Q: How does a binder hold a site where greasy side chains lie among charged ones, and strand backbone needs hydrogen-bond partners?

A: It must cover the nonpolar surface while satisfying the polar groups. Here a nanobody faces the helices and strands of an HPr-rel-A system PqqD family peptide chaperone from an unclassified Methylocaldum. All structures and binding effects are computed estimates, untested by experiment.

Q: The target sequence is MTLRVVTLCSAARLKISPLWQDECVVFDAASCNTYAVPKLSAQILEMLQAEKELKTSTILAGINAKGDLDEQELIRVLDITLEEFQRLGLIEIIAS

The starting nanobody is DVQLVESGGGLVQPGGSLRLSCAASGRFFSLLPIGWFRQAPGKAREFVVAISSSGIIKDAVSLEGRFTISRDNAKNTVYLQINSLRPEDTAVYYCASRLIFSLTGDISVDDMRYWGQGTLVTVSS

Computed backbone of the complex, before any changes:
């Protein structure tokens, strides 16, 4: 896994609310866009709200804090989630 | 990985109805948003309607009223009921999914990560 540094885009102002069925709503006040995302994806955004920037290894450890999830599948989910967040302008990925 | 399998297509007369099914499977993505798209012969694939895992529905304005989407999360299956079928509804219907479902923006073919193989609906004139 290539180590990367991830940060919220400087303009992003997110409000995250839970829904049913492991789904969350993310409102971005900067763009006025609203998204439905999996709970795991919302956890990543919450971690980035709490910390200015995070290494991908730290994000992976945080979303699997109990260590009871399949790490290889979790790496795949993380990579896809970050790609989609970047495409939507919610995060930036900085090569380290 | 996520797998999507459509079923329920066939030949119908104008004014008829069909119910399409999209069965989804996969480990972490079993309750993902599901969208229906269609591609008529010689036309670009276009968005029809989508439903989030919690039941939030977004539809294409031009098709309002004839297409009803629902889901059974216990079966991880999404249904598309198509009523009052017209010849212009003839198309291959695809279900598709992605992790993030835009509630306020347009839903585009280019945004989808997972696709089914499609099911053909033919409405004879």
């Amino acid at each position: 896994m290539t180590l990367r540094v991830v940060t919220l885009c400087s303009a992003a102002r997110l409000k995250i609310s839970p829904l049913w069925q492991d789904e969350c709503v993310v409102f971005d006040a900067a763009s006025c866009n609203t998204y439905a995302v999996p709970k795991l994806s919302a956890q990543i955004l919450e971690m980035l709200q709490a910390e200015k920037e995070l290494k991908t290894s730290t994000i992976l450890a945080g979303i699997n804090a109990k260590g009871d999830l399949d790490e290889q599948e979790l790496i795949r989910v993380l990579d896809i989630t970050l790609e989609e967040f970047q495409r939507l302008g919610l995060i930036e990925i900085i090569a380290s | 990985d996520v797998q999507l399998v459509e079923s329920g297509g066939g030949l119908v007369q104008p004014g008829g109805s069909l119910r399409l099914s999209c069965a989804a499977s996969g480990r972490f993505f079993s309750l993902l948003p599901i969208g229906w798209f269609r591609q008529a012969p010689g036309k670009a694939r276009e968005f029809v309607v989508a439903i989030s895992s919690s039941g939030i529905i977004k539809d294409a304005v031009s098709l309002e009223g004839r297409f009803t989407i629902s889901r059974d999360n216990a079966k991880n299956t999404v249904y598309l009921q198509i009523n009052s079928l017209r010849p212009e509804d003839t198309a291959v219907y695809y279900c598709a999914s992605r992790l993030i479902f835009s509630l306020t923006g347009d839903i585009s073919v280019d945004d989808m990560r997972y696709w089914g193989q499609g099911t053909l609906v033919t409405v004879s004139s």

Numbering runs sequentially along each chain. Every mutation is in the binder, made on the template, the best design so far. Ile56, in CDR2, grazes target Leu19 and Glu23. Does binding survive Ile56Val intact?

A: No, predicted binding weakens greatly. The shorter valine holds no steady contact, though losing so light a touch hardly explains the drop.

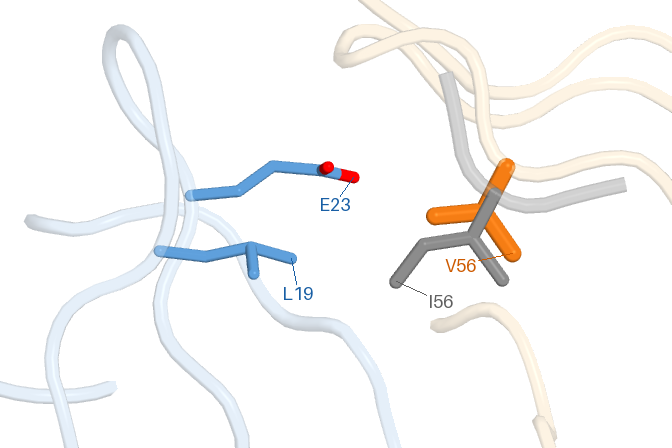
Ile56Val near target Leu19 and Glu23, with the old side chain gray, the new one orange and target residues blue. Dashes in these pictures mark polar contacts in a single prediction; the text follows the consensus of the predictions, so the two can differ.

Q: Leu103, in CDR3, pairs backbones with target Thr34 and rests against Thr34, Tyr35 and Ala36. How does Leu103Ser affect affinity?

A: Predicted affinity decreases sharply, and no reliable binding pose emerges. Serine probably lacks the nonpolar bulk to cover this strand and shelter the backbone pairing.

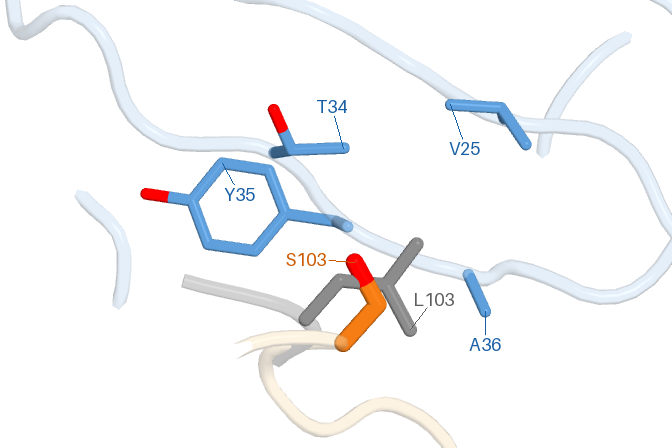
Leu103Ser with target Val25, Thr34, Tyr35 and Ala36.

Q: Ser54, in CDR2, sits against target Leu19, Trp20 and Glu23, hydrogen-bonding to Glu23 through both side chain and backbone. With Ser54Val, is binding increased, decreased or unchanged?

A: Greatly decreased, by prediction, with no convincing complex. Valine removes the hydroxyl and probably crowds a polar spot.

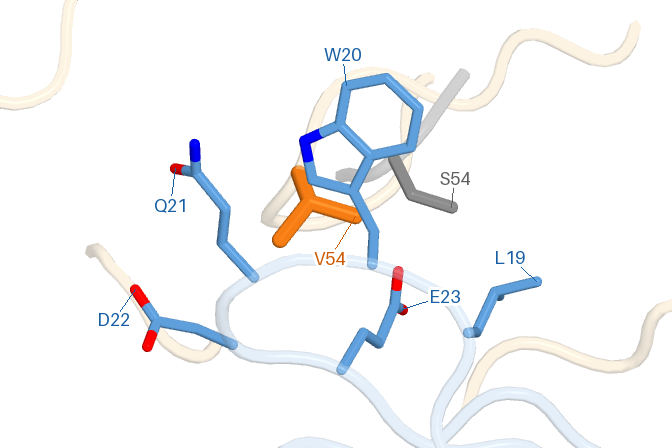
Ser54Val with target Leu19, Trp20 and Glu23.

Q: Ile100, in CDR3, nestles among target Tyr35, Val37, Glu84, Phe85 and Leu88, with a backbone hydrogen bond to Glu84. Will Ile100Lys bind worse?

A: Yes, far worse in the prediction, which settles on no clear pose. Burying a charge in this largely hydrophobic pocket is probably costly, even with Glu84 nearby.

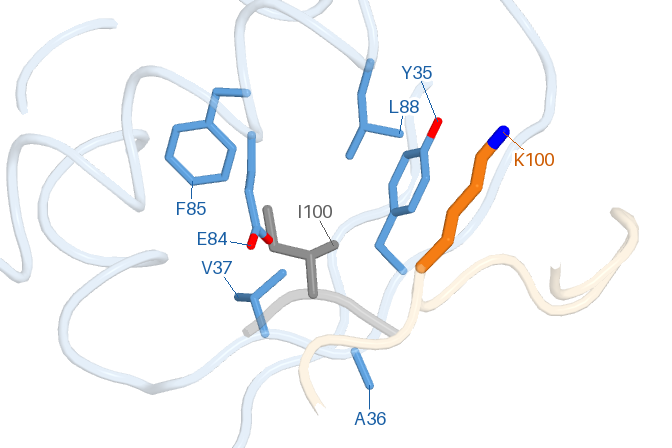
Ile100Lys laid onto the template's pose, with target Tyr35, Val37, Glu84, Phe85 and Leu88.

Q: Thr104, in CDR3, touches target Thr34 and hydrogen-bonds to its backbone. Does binding survive Thr104Leu?

A: No, it is predicted to weaken greatly. Leucine finds no lasting contact, and binder Ser53 and Ile100 lose backbone hydrogen bonds. The strand seems to need a polar partner here.

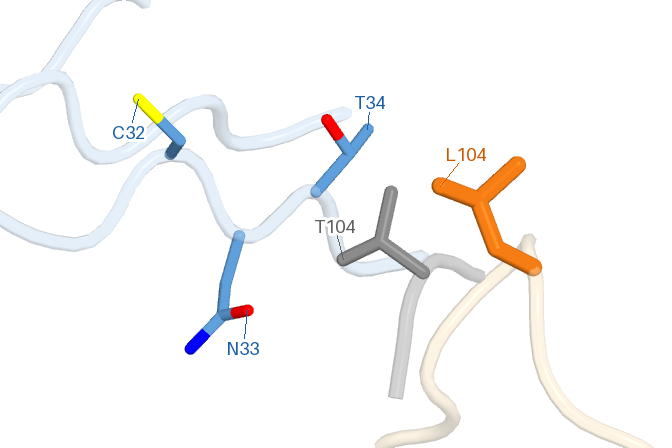
Thr104Leu with target Cys32, Asn33 and Thr34.

Q: Leu99, in CDR3, lies against target Pro38, Ile80 and Thr81. What does Leu99Phe do to affinity?

A: Predicted affinity decreases. The ring makes no stable contact, binder Ile100 loses hold of target Val37, and binder Arg113 nears the like-charged target Arg87. A poor fit may be displacing the loop.

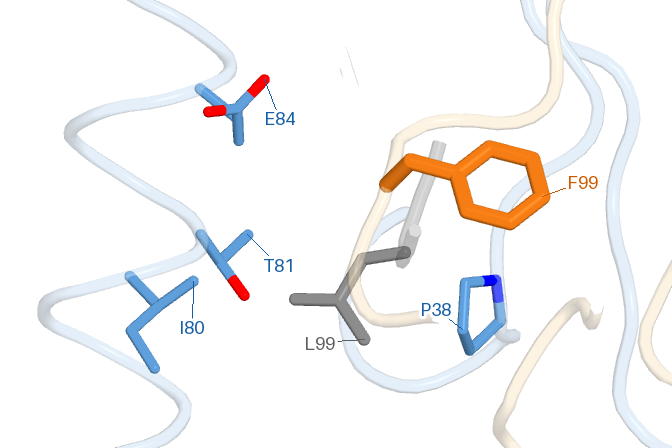
Leu99Phe with target Pro38, Ile80, Thr81 and Glu84.

Q: Phe101 touches and pairs backbones with target Ala36, while Arg113 meets target Ile80 and forms a salt bridge with Glu83. Combining Phe101Tyr and Arg113His with Ser54Val and Leu103Val, is binding increased, decreased or unchanged?

A: Sharply decreased in the model, with no dependable pose. Ser54Val does that alone, so the other mutations cannot be judged.

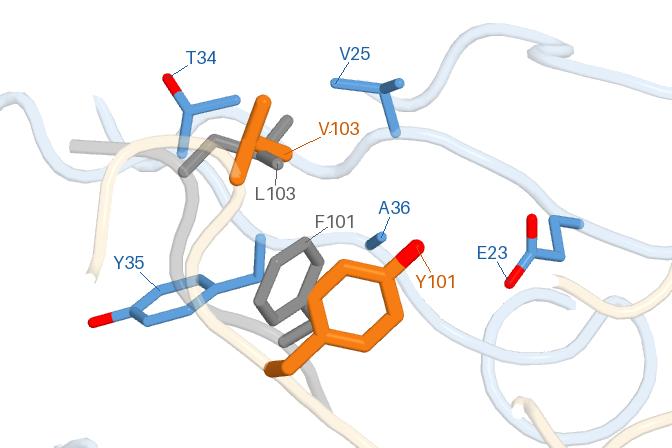
Leu103Val and Phe101Tyr with target Val25, Thr34, Tyr35 and Ala36.

Q: Arg27 and Arg98 form salt bridges with target Asp70 and Glu84 respectively, Ser52 hydrogen-bonds to target Glu23, and Ile100 fills the pocket. Will Arg27Leu, Ser52Tyr, Arg98His and Ile100Thr together bind worse?

A: Yes, far worse by prediction, without a credible pose. Removing two positive charges, enlarging a serine and shrinking the pocket residue could each contribute.

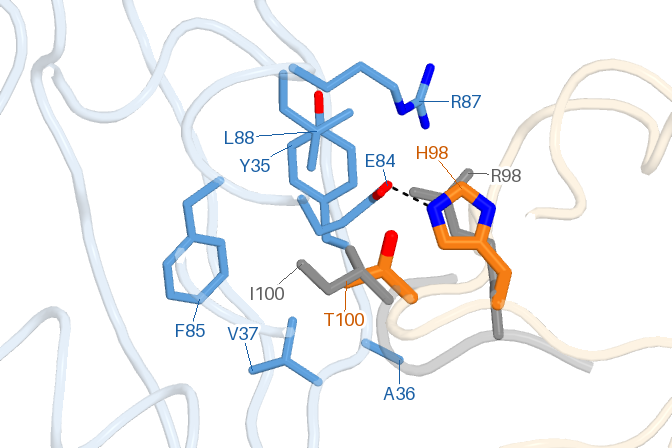
Ile100Thr and Arg98His with target Tyr35, Val37, Glu84, Phe85 and Leu88.

Q: Back at Thr104, which hydrogen-bonds to the backbone of target Thr34, does binding survive Thr104Asn?

A: Yes, and predicted binding improves. Asparagine hydrogen-bonds to the backbones of both target Cys32 and Thr34 and touches Asn33, while binder Leu103 gains target Val25. Though near leucine in size, it offers an amide, which likely suits exposed backbone. This mutant becomes the template.

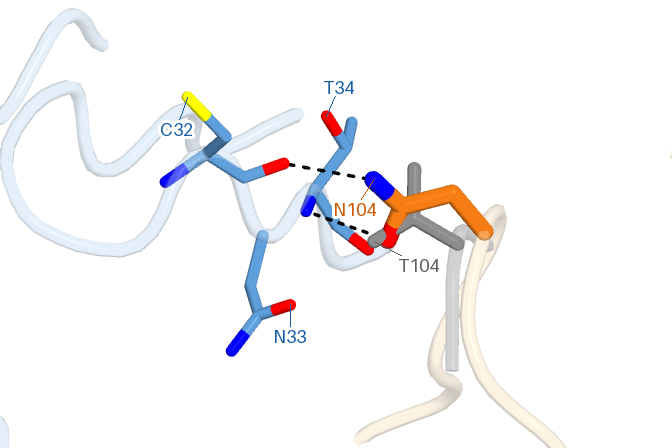
Thr104Asn with target Cys32, Asn33 and Thr34.

Q: Ser53, in CDR2, hydrogen-bonds to target Glu23 through side chain and backbone. How does Ser53Ala affect affinity?

A: There is no discernible predicted effect. Alanine keeps the backbone bond and leans on Glu23, so this hydroxyl appears dispensable. The template stays.

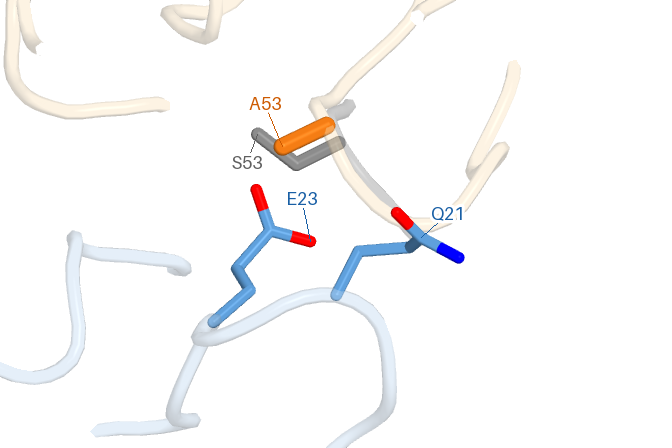
Ser53Ala with target Gln21 and Glu23.

Q: Ser54 now hydrogen-bonds to target Trp20 as well as Glu23. With Ser54Leu, is binding increased, decreased or unchanged?

A: Greatly decreased in the prediction, leaving no trustworthy pose. As with valine, a larger nonpolar group probably cannot replace the hydroxyl.

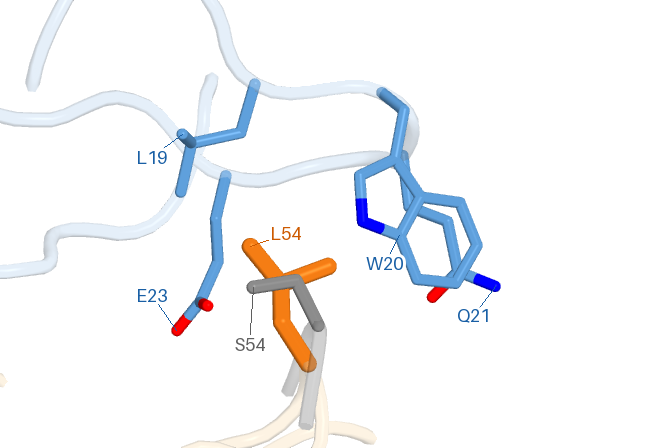
Ser54Leu with target Leu19, Trp20, Gln21 and Glu23.

Q: Ser54 holds target Glu23, Ile100 occupies the pocket, and Phe101 and Leu103 line the target strand. Will Ser54Gly, Ile100Tyr, Phe101Leu and Leu103Asp together bind worse?

A: Yes, predicted binding is far worse. Gly54 and Leu101 each keep only backbone bonding, Tyr100 reaches just target Tyr35 and Leu88, and Asp103 merely brushes target Thr34. Lost packing and the missing hydroxyl are plausible causes, but none is isolated.

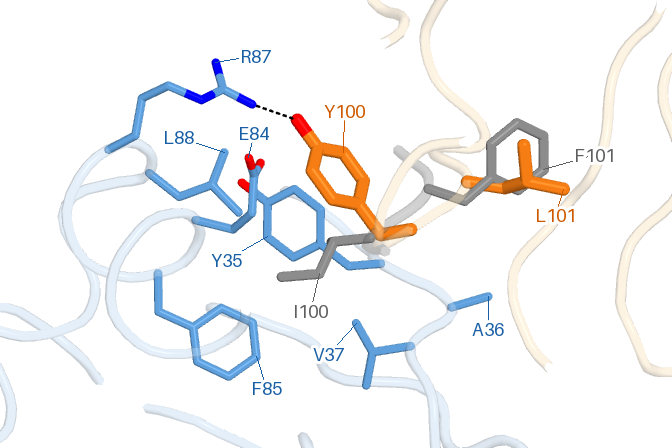
Ile100Tyr and Phe101Leu with target Tyr35, Ala36, Val37, Phe85 and Leu88.

Q: Tyr114, in CDR3, only skims target Ile80. Does binding survive Tyr114Gln?

A: No, modeled binding weakens greatly. Glutamine has no persistent contact, and binder Phe28 and Phe29, in CDR1, lose packing. The ring may brace the binder's loops, since its own contact explains little.

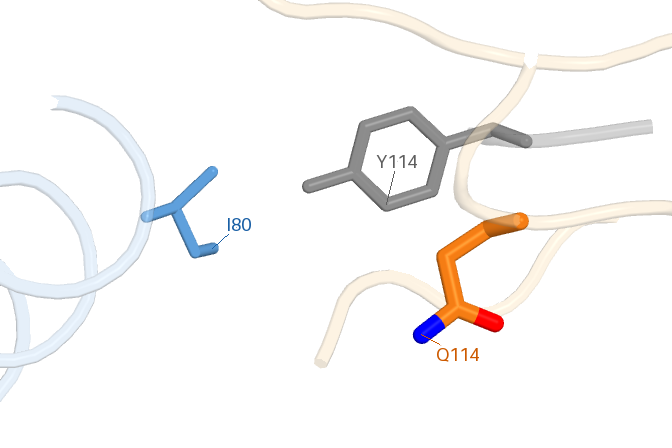
Tyr114Gln with target Ile80.

Q: Phe101, in CDR3, rests on target Ala36 and pairs with its backbone. What does Phe101Met do to affinity?

A: Predicted affinity increases, making this the template. Methionine keeps the backbone bond but not the packing, so the contacts do not explain the gain.

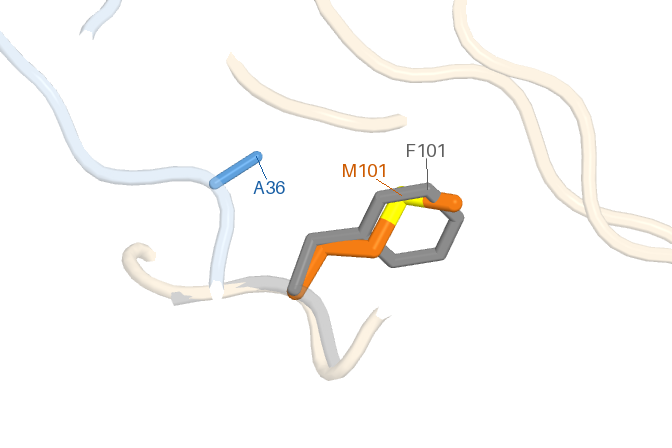
Phe101Met with target Ala36.

Q: Phe29 touches target Ile80, Ser53 bonds to target Glu23, Leu103 covers the strand, and Asp110 grazes target Arg87. With Phe29Leu, Ser53Ala, Leu103Ile and Asp110Glu, is binding increased, decreased or unchanged?

A: Increased, by prediction, and all four enter the template. Leu29 settles against target Leu40, Glu73, Leu74 and Val77. Ala53 keeps its backbone bond, Ile103 retains leucine's contacts, and Glu110 stays peripheral. The broader packing at 29 may help, but the credit cannot be assigned.

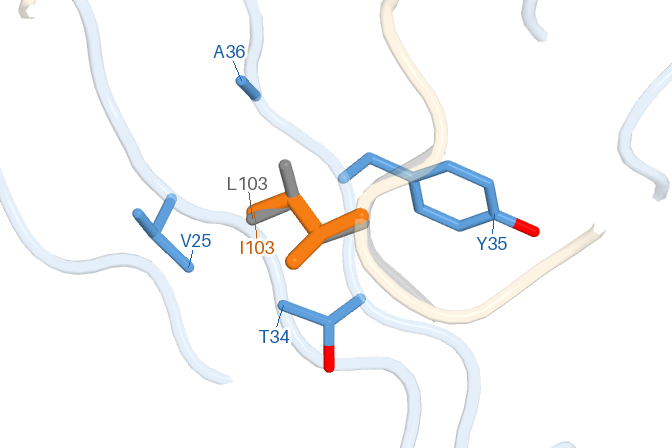
Leu103Ile with target Val25, Thr34, Tyr35 and Ala36.

Q: Ser102, in CDR3, lightly touches target Thr34 and Tyr35. Will Ser102Pro bind worse?

A: No, about equally in the prediction, and the template stays. Proline is just as marginal in its contacts, and the loop apparently accommodates its rigidity.

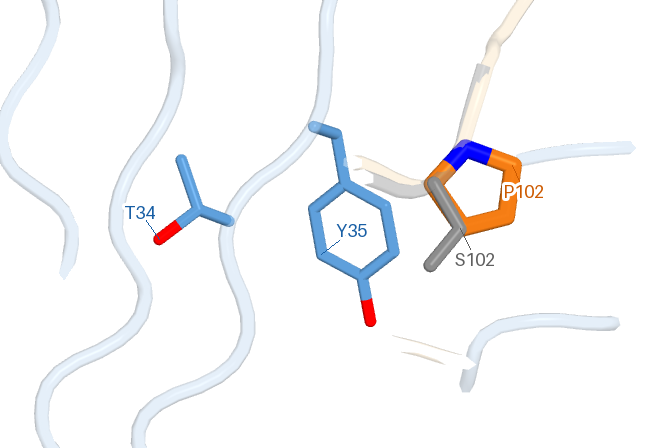
Ser102Pro with target Thr34 and Tyr35.

Q: Arg113, in CDR3, lies on target Ile80 and now forms salt bridges with target Glu83 and Glu84. Does binding survive Arg113Tyr intact?

A: No, predicted binding weakens. Tyrosine contacts Ile80 and Glu84 and hydrogen-bonds to Glu83, but a neutral ring probably cannot replace the charge.

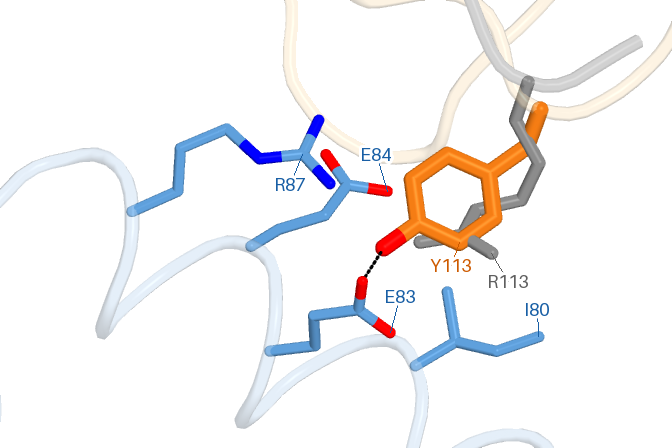
Arg113Tyr with target Ile80, Glu83, Glu84 and Arg87.

Q: Which design is best overall?

A: The one carrying Phe29Leu, Ser53Ala, Phe101Met, Leu103Ile, Thr104Asn and Asp110Glu, with a confidently modeled interface and predicted binding far better than the start.

Its sequence is DVQLVESGGGLVQPGGSLRLSCAASGRFLSLLPIGWFRQAPGKAREFVVAISASGIIKDAVSLEGRFTISRDNAKNTVYLQINSLRPEDTAVYYCASRLIMSINGDISVEDMRYWGQGTLVTVSS

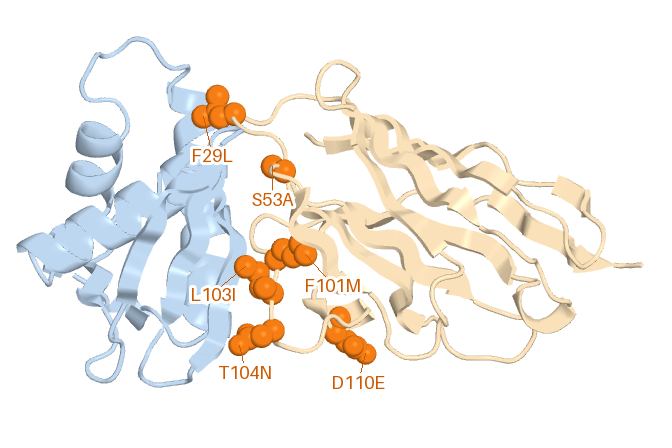
The final complex, target pale blue and binder pale orange, with side chains that differ from the start as orange spheres.

Q: What does this target want from a binder?

A: The predictions favor aliphatic side chains at binder positions 99, 100 and 103: leucine against target Pro38 and Ile80, isoleucine in the pocket by Phe85, and leucine or isoleucine over the strand. Binder 101 and 103 pair backbones with target Ala36 and Thr34, with methionine preferred over phenylalanine at 101. Leu29 may add helix packing.

Around that core, they favor Asn104 for the target's exposed backbone, Ser54 for target Glu23, and Arg113 for the acidic helix, where binder Arg27 and Arg98 also find acidic partners. Positions 53 and 102 tolerate alanine and proline respectively.

They disfavor lysine at 100, serine at 103, phenylalanine at 99, and greasy replacements at 54 or 104. They also favor keeping Ile56 and Tyr114, however faint their contacts look.